Client: The target is a bacterial glycoside hydrolase 105 family protein: MSQKSNRPELLQRIETLIDNLTAIHDNSGQYLQRLADGRVIDTKGWEGWEWTHGIGLFGLFRYQQLTGSPRARQLIDDWFSARFAEGTPEKNINTACPFLTLALRYQQEPRSDWRAYLDRWGEAIYRQMPRTDEGCLQHVTYESAHQQQIWDDTLMMAVLPLAILGKMFDKRRWVEEAIYQFLQHLHYLSDRQSGLWYHGWHFAGRHHFAGALWARGNSWITLAIPELLEMLDLDEHDAVYRQLQNTLQIQVAALARCQSDNGLWPTLLNDPDSYLEASATAGFAAGIFKAIRLGYLNAHYLPVAERACQGIIDHISPQGELLQVSFGTAMGHDLDHYRHIPLTAMPYGQAMAMLCLVEALHRTL

The starting minibinder is: MKKEKKTLDENRDILDDKFEEYVEEKYGGDGEDSKLSYNERYAALQKAVKIMRKAYKKGLDVDDLDLEKLFDEILNS

A model of the two together, with the target as the first chain:
Amino acid sequence: MSQKSNRPELLQRIETLIDNLTAIHDNSGQYLQRLADGRVIDTKGWEGWEWTHGIGLFGLFRYQQLTGSPRARQLIDDWFSARFAEGTPEKNINTACPFLTLALRYQQEPRSDWRAYLDRWGEAIYRQMPRTDEGCLQHVTYESAHQQQIWDDTLMMAVLPLAILGKMFDKRRWVEEAIYQFLQHLHYLSDRQSGLWYHGWHFAGRHHFAGALWARGNSWITLAIPELLEMLDLDEHDAVYRQLQNTLQIQVAALARCQSDNGLWPTLLNDPDSYLEASATAGFAAGIFKAIRLGYLNAHYLPVAERACQGIIDHISPQGELLQVSFGTAMGHDLDHYRHIPLTAMPYGQAMAMLCLVEALHRTL
Amino acid sequence: MKKEKKTLDENRDILDDKFEEYVEEKYGGDGEDSKLSYNERYAALQKAVKIMRKAYKKGLDVDDLDLEKLFDEILNS
Repeated sequence: MSQKSNRPELLQRIETLIDNLTAIHDNSGQYLQRLADGRVIDTKGWEGWEWTHGIGLFGLFRYQQLTGSPRARQLIDDWFSARFAEGTPEKNINTACPFLTLALRYQQEPRSDWRAYLDRWGEAIYRQMPRTDEGCLQHVTYESAHQQQIWDDTLMMAVLPLAILGKMFDKRRWVEEAIYQFLQHLHYLSDRQSGLWYHGWHFAGRHHFAGALWARGNSWITLAIPELLEMLDLDEHDAVYRQLQNTLQIQVAALARCQSDNGLWPTLLNDPDSYLEASATAGFAAGIFKAIRLGYLNAHYLPVAERACQGIIDHISPQGELLQVSFGTAMGHDLDHYRHIPLTAMPYGQAMAMLCLVEALHRTL
Repeated sequence: MKKEKKTLDENRDILDDKFEEYVEEKYGGDGEDSKLSYNERYAALQKAVKIMRKAYKKGLDVDDLDLEKLFDEILNS
């Protein structure tokens, strides 16, 4: 089967995902986020500064990195130019997310004005952001300090930015801190019995809230482990390498056992009656593809990623919207919270599909 | 000759640096010897940033604020 015969089709699908990404707006007012300081942000609109935009930028980055797309590169640089002209937001876990992409763009095209932001935000993650017991990054957001809470999300939103900044600026303490944060989140959030991850841990209450084995929370792990391993470039005998590789393989084995017939996963991984969710599916596919490509995961799991990728392709509308994408959420205190997260187009959902299709493009080379 | 107004982020950077100097002098910095936890430092800095942002909207900047007095009020209240 020739992989090169699919390249133009994949490129066209990615371009239609991008068309939709930049056109998303909250026309209803239902998806506005009201902050404690009185600000109101449109969490769906491309001109905001939240984790969903940080993931959006990352999808664009991986696409332009592989293809040289001047459109995707310009969208990234224009987003930062406009956002910097407005002034950067409050520094928290979610607002750190765009700095993964700015760091990667800086590696391609160093600029002194970008360097200043990278220095300040790396320092903020390392030294300023609040910690829980045992020194874990507290999941502080616009909404709340989330006292004594760690979430899966933090690994993708703040820990990966810290890791890449530490590597590229030779800040050994930042790299060590990123590794510590990853290992501590693993220790508290990974369910040893299933191999899947809980959404969060409360250090004061010593519990996992709803006990949800939530698909999108798990997808951050599936994405972040291959990214971190690539950044760290550890020898395969390194203890951190071995722990993270084993963690990923255990998770992917569990994911393989709960994948639905159409390639998607339910939003609660251990509840096949919960709705099928496409953003997590795209993240699983992208992470599994990348891990196999880089030698972090056995090729035995390639069919899992391939079925997921086909499911993602089948859920891209003619207008380029990835269907079955869930909105952002707070920490759920019962499982019904997750079953009722609304489905709506989001910048991060488009980008998760892009990441999946970028890995499919890698396979056509 | 007109003074160029500092951007919001330039003001934030100055505020961050002055806050770090203040905490180091009064509370022992951010190490194991620090008299402030990470959470106390973050909360205090966010309060100061909020006040600076309000001043900025009124056309002022960090040079117009008595930062030591501001930090005293936040941390001693």

Consultant: Every structure and change in binding discussed here is a computer prediction, not a laboratory measurement.

Client: The first trial makes two swaps in the binder, D to L at position 9 and Y to W at position 38. Is that favourable for binding?

Consultant: No, it is predicted to be strongly unfavourable, so the starting design stays as the reference, our best so far. Binder D9, in the first helix, hydrogen-bonds to target T88 and Y117, while binder Y38, in the second, rests against target P130 and R131. Leucine cannot make those side-chain hydrogen bonds, and tryptophan needs more room. However, the variant cannot be placed reliably on the target, and neither swap can be blamed alone.

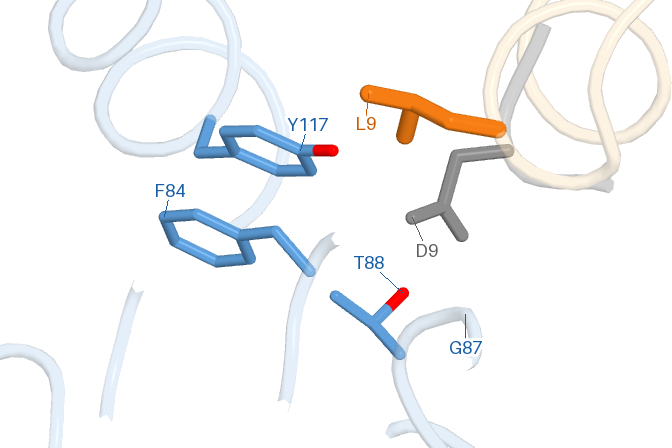
D to L at position 9, laid onto the earlier design's pose, with the old side chain gray, the new one orange and target F84, G87, T88 and Y117 blue. Throughout, dashed lines are the polar contacts of just the one model drawn; the text goes by what most predictions agree on, which may be fewer bonds.

Client: What verdict would you give K to R at position 50?

Consultant: Favourable; predicted binding goes up, and this becomes the reference. The lysine, in the second helix, only grazes target D37. Arginine forms salt bridges with target D37 and E90, probably helped by its broad charged tip, despite lying near the target's positive R39. Elsewhere, binder L8 and R12 gain contacts with target G87 and T88 respectively, while binder D30 and Y38 lose some packing.

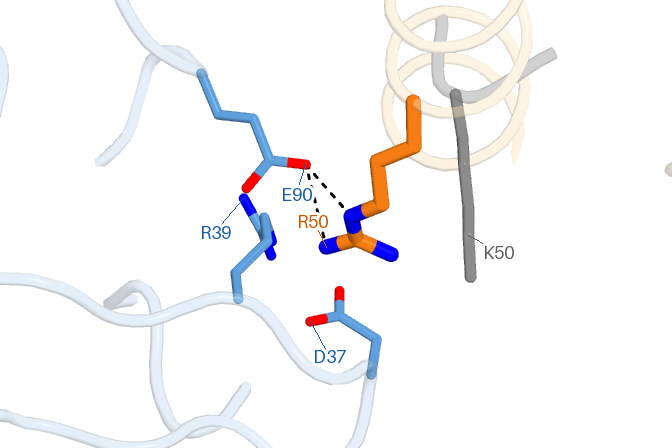
K to R at position 50, with target D37, R39 and E90.

Client: With D to E at position 16, would the binder hold on more firmly?

Consultant: Yes, more firmly in the prediction, and the swap is carried forward. On the first helix, aspartate pairs with target K91, whereas glutamate pairs with both K91 and R120. Its extra carbon plausibly supplies the reach. Binder Y38, N39 and L45 also pick up contacts, although binder R50 loses its salt bridges, so the effect may not be purely local.

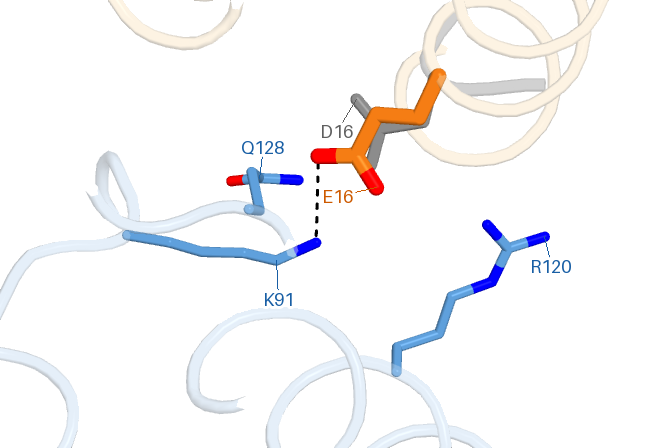
D to E at position 16, with target K91, R120 and Q128.

Client: How does E to V at position 16 affect binding strength?

Consultant: Predicted strength falls sharply, and the reference keeps E16. Valine is short and uncharged, so it cannot replace the salt bridges to target K91 and R120. No dependable bound arrangement emerges, but the variants at this position suggest that negative charge matters and extra reach helps.

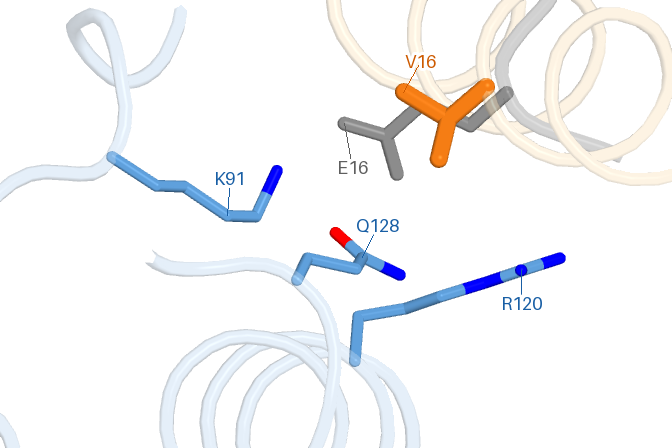
E to V at position 16, with target K91, R120 and Q128.

Client: Would D to E at position 9 tighten or loosen the grip?

Consultant: Loosen it greatly, by the prediction, so D9 stays. The aspartate nestles against target G87, T88 and Y117, hydrogen-bonding to T88 and Y117. Glutamate keeps the bonds to T88 but loses the bond to Y117 and the packing against G87. Binder E16 also loses its bridge to target R120. I infer that this site needs a precise fit, which the same charge on a longer side chain does not provide.

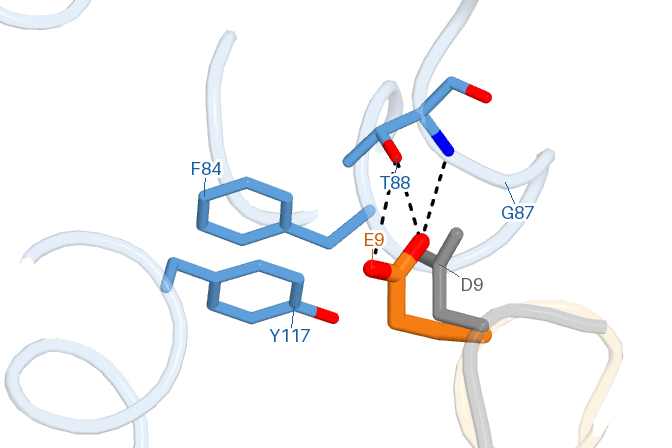
D to E at position 9, with target F84, G87, T88 and Y117.

Client: Is D to S at position 30 a favourable change?

Consultant: It is predicted to be neutral, and the reference is unchanged. Binder D30 sits in a loop and forms a salt bridge with target R127, which serine hardly reaches. Binder E20 loses its bridge to R127 too, while binder R41 no longer sits close to that like charge. Either these bridges contribute little, or reduced repulsion offsets their loss.

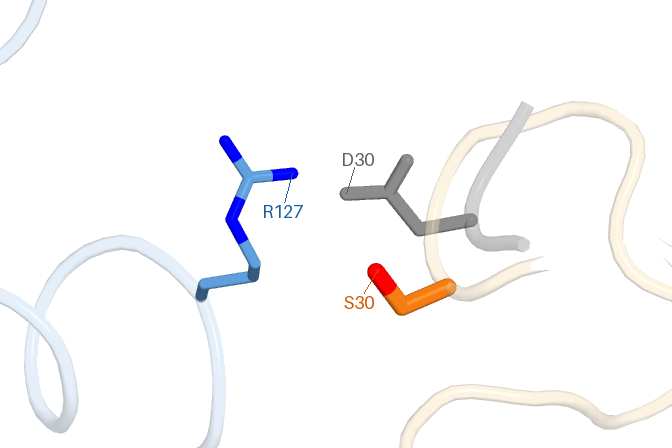
D to S at position 30, with target R127.

Client: What is your verdict on Y to I at position 42?

Consultant: Unfavourable; computed binding drops steeply, so Y42 stays. From the second helix, the tyrosine lies against target Q128, P130 and V140 and hydrogen-bonds to the backbone of target K91. The isoleucine variant has no trustworthy placement to inspect. It lacks both the flat ring and the hydroxyl, which suggests that being hydrophobic is not enough here.

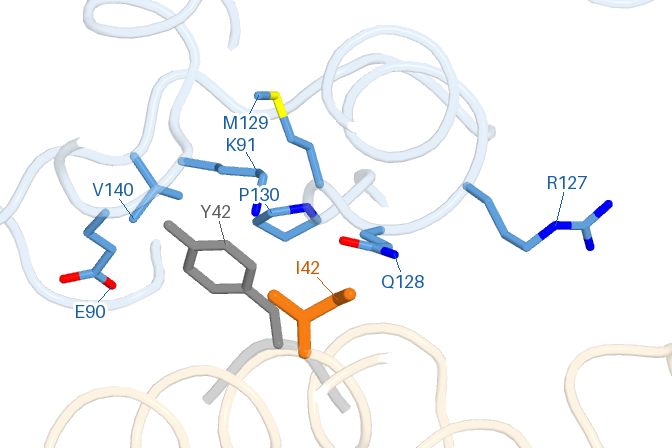
Y to I at position 42, with target K91, Q128, P130 and V140 among the residues drawn.

Client: With N to A at position 39 and R to S at position 53 together, would the hold be firmer?

Consultant: No, the modelled hold is far weaker, and neither swap is kept. Both sit in the second helix, where N39 hydrogen-bonds to target Q147 and R53 to the backbone of target T88. Alanine merely brushes target P130 and Q147, and serine makes no lasting contact. The shorter side chains probably cannot span the gap, but this trial does not separate their effects.

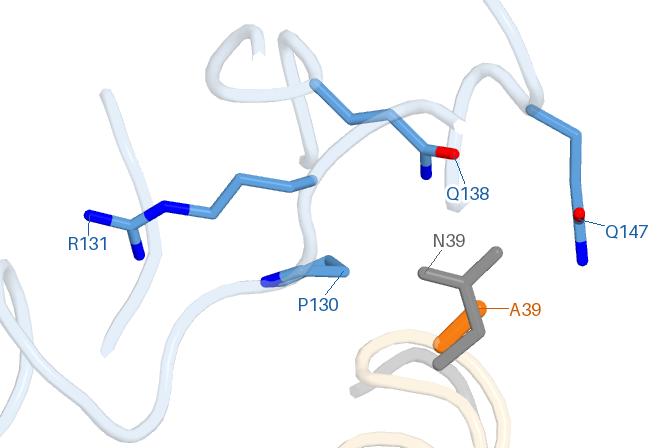
N to A at position 39, with target P130, R131, Q138 and Q147.

Client: What is the impact of D to W at position 17 on binding strength?

Consultant: Expected strength decreases greatly, and the reference stands. Binder D17, in the first helix, forms a salt bridge with target R120, while tryptophan finds no stable partner. Binder E16 loses its bridge to R120 as well, and binder R50 pairing again with target E90 does not make up the difference. The likely cost is breaking up the acidic cluster around R120.

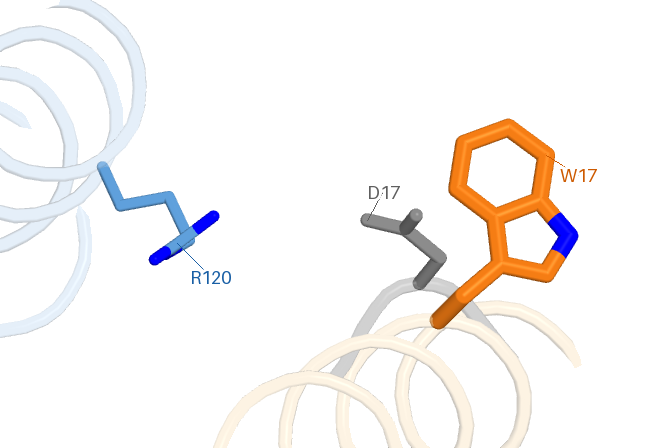
D to W at position 17, with target R120.

Client: Would R to Y at position 12 tighten or loosen the grip?

Consultant: Loosen it considerably, according to the prediction, so R12 stays. This first-helix arginine hydrogen-bonds to target T88 and to the backbone at T88 and P89, whereas tyrosine only skims T88. The bridge from binder E16 to target R120 also disappears. Arginine is a good donor to backbone carbonyls, which seems to outweigh having the target's positive K91 nearby.

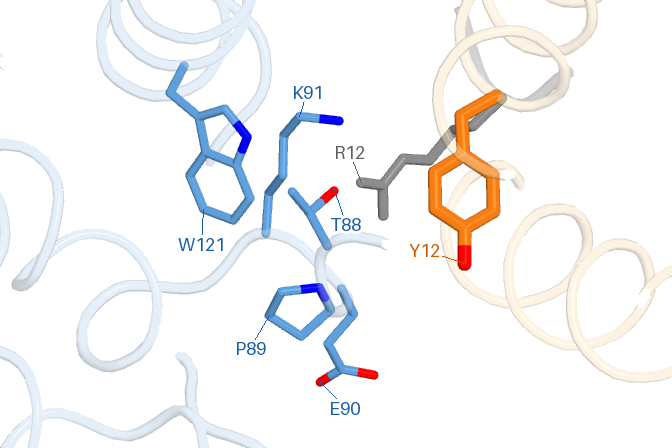
R to Y at position 12, with target T88, P89, E90, K91 and W121.

Client: Are Y to R at position 38 and M to Q at position 52 favourable together?

Consultant: Yes, they are predicted to be favourable, and both enter the reference. Binder Y38 leans on target R131. Arginine instead lies along target R127, M129, P130 and R131 and hydrogen-bonds to the backbone of target Y126, R127 and M129, despite sharing R131's charge. Binder position 52, also in the second helix, has no persistent target contact before or after. Elsewhere, binder R50 regains its bridge to target E90, while binder N39 loses its bond to target Q147. The new backbone bonds are a plausible explanation, but neither swap is tested alone.

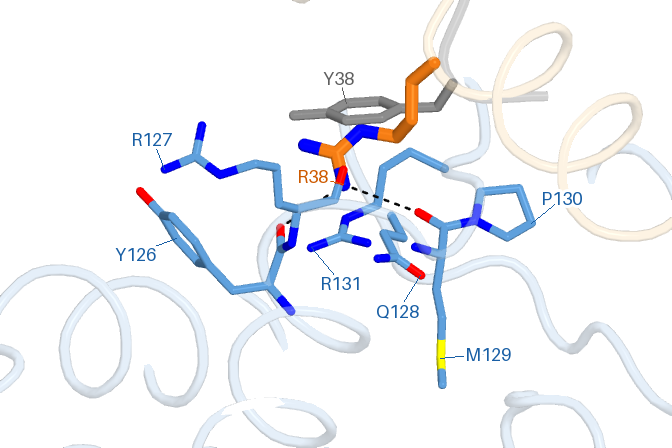
Y to R at position 38, with target Y126, R127, M129, P130 and R131.

Client: What verdict does Q to V at position 46 get?

Consultant: Neutral; predicted binding is flat, and the swap is not kept. Binder Q46, in the second helix, has only glancing contact with target E90 and K91, and valine just brushes E90. Binder R50 gains a hydrogen bond to the backbone of target Y142, without evident benefit. Position 46 appears peripheral.

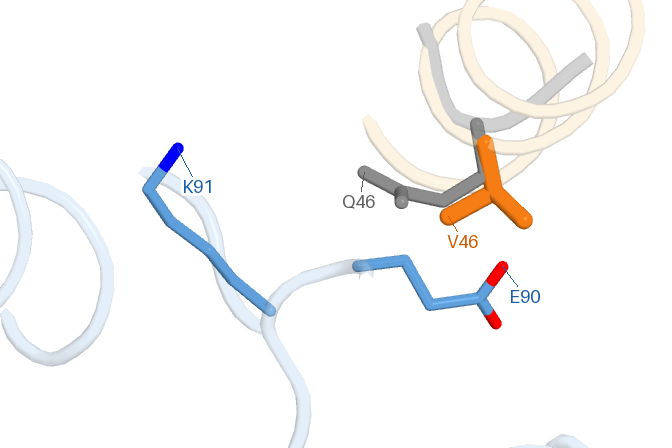
Q to V at position 46, with target E90 and K91.

Client: With D to E at position 30, would the binder hold on more firmly?

Consultant: No, it is expected to hold about as firmly as before, so the reference keeps D30. Glutamate retains the salt bridge with target R127 and adds packing against it. Since serine is also neutral here, this loop position seems tolerant.

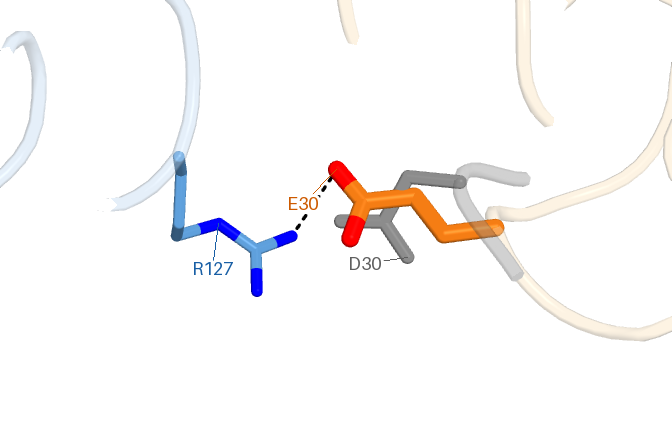
D to E at position 30, with target R127.

Client: Which design comes out best overall?

Consultant: The one carrying D to E at position 16, Y to R at position 38, K to R at position 50 and M to Q at position 52. It is predicted to bind far better than the start, with a confidently modelled interface.

Its sequence is: MKKEKKTLDENRDILEDKFEEYVEEKYGGDGEDSKLSRNERYAALQKAVRIQRKAYKKGLDVDDLDLEKLFDEILNS

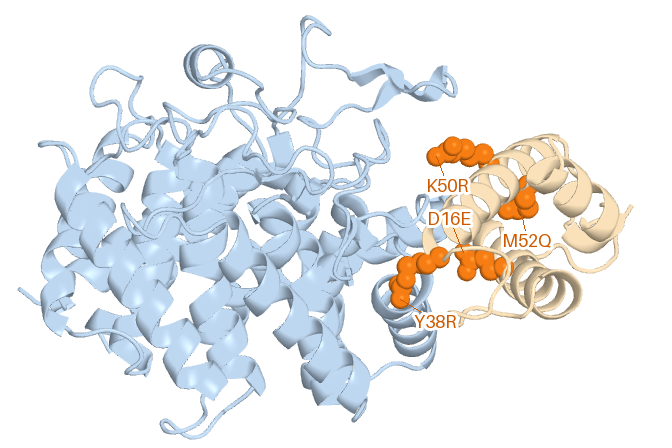
The whole final complex, with the target pale blue, the binder pale orange and the side chains that differ from the start as orange spheres.

Client: What does this target want from a binder?

Consultant: On the binder's first helix, the predictions favour acids of the right length: a short aspartate at position 9 against target T88 and Y117, a longer glutamate at 16 between target K91 and R120, and aspartate at 17 facing R120. Binder D13 also pairs with R120, though no trial varies it.

They favour arginine at binder position 12 for bonding to the target's backbone, arginine at 50 near target E90, and tyrosine at 42 for ring packing plus a hydrogen bond. Binder R38, N39 and R53 also bond to the target's backbone, though their support comes only from paired swaps. Binder positions 30 and 46 tolerate the changes tried.

The predictions argue against lengthening binder D9, shortening N39 and R53 together, or trading the polar contacts at binder positions 12, 16, 17 and 42 for more hydrophobic side chains.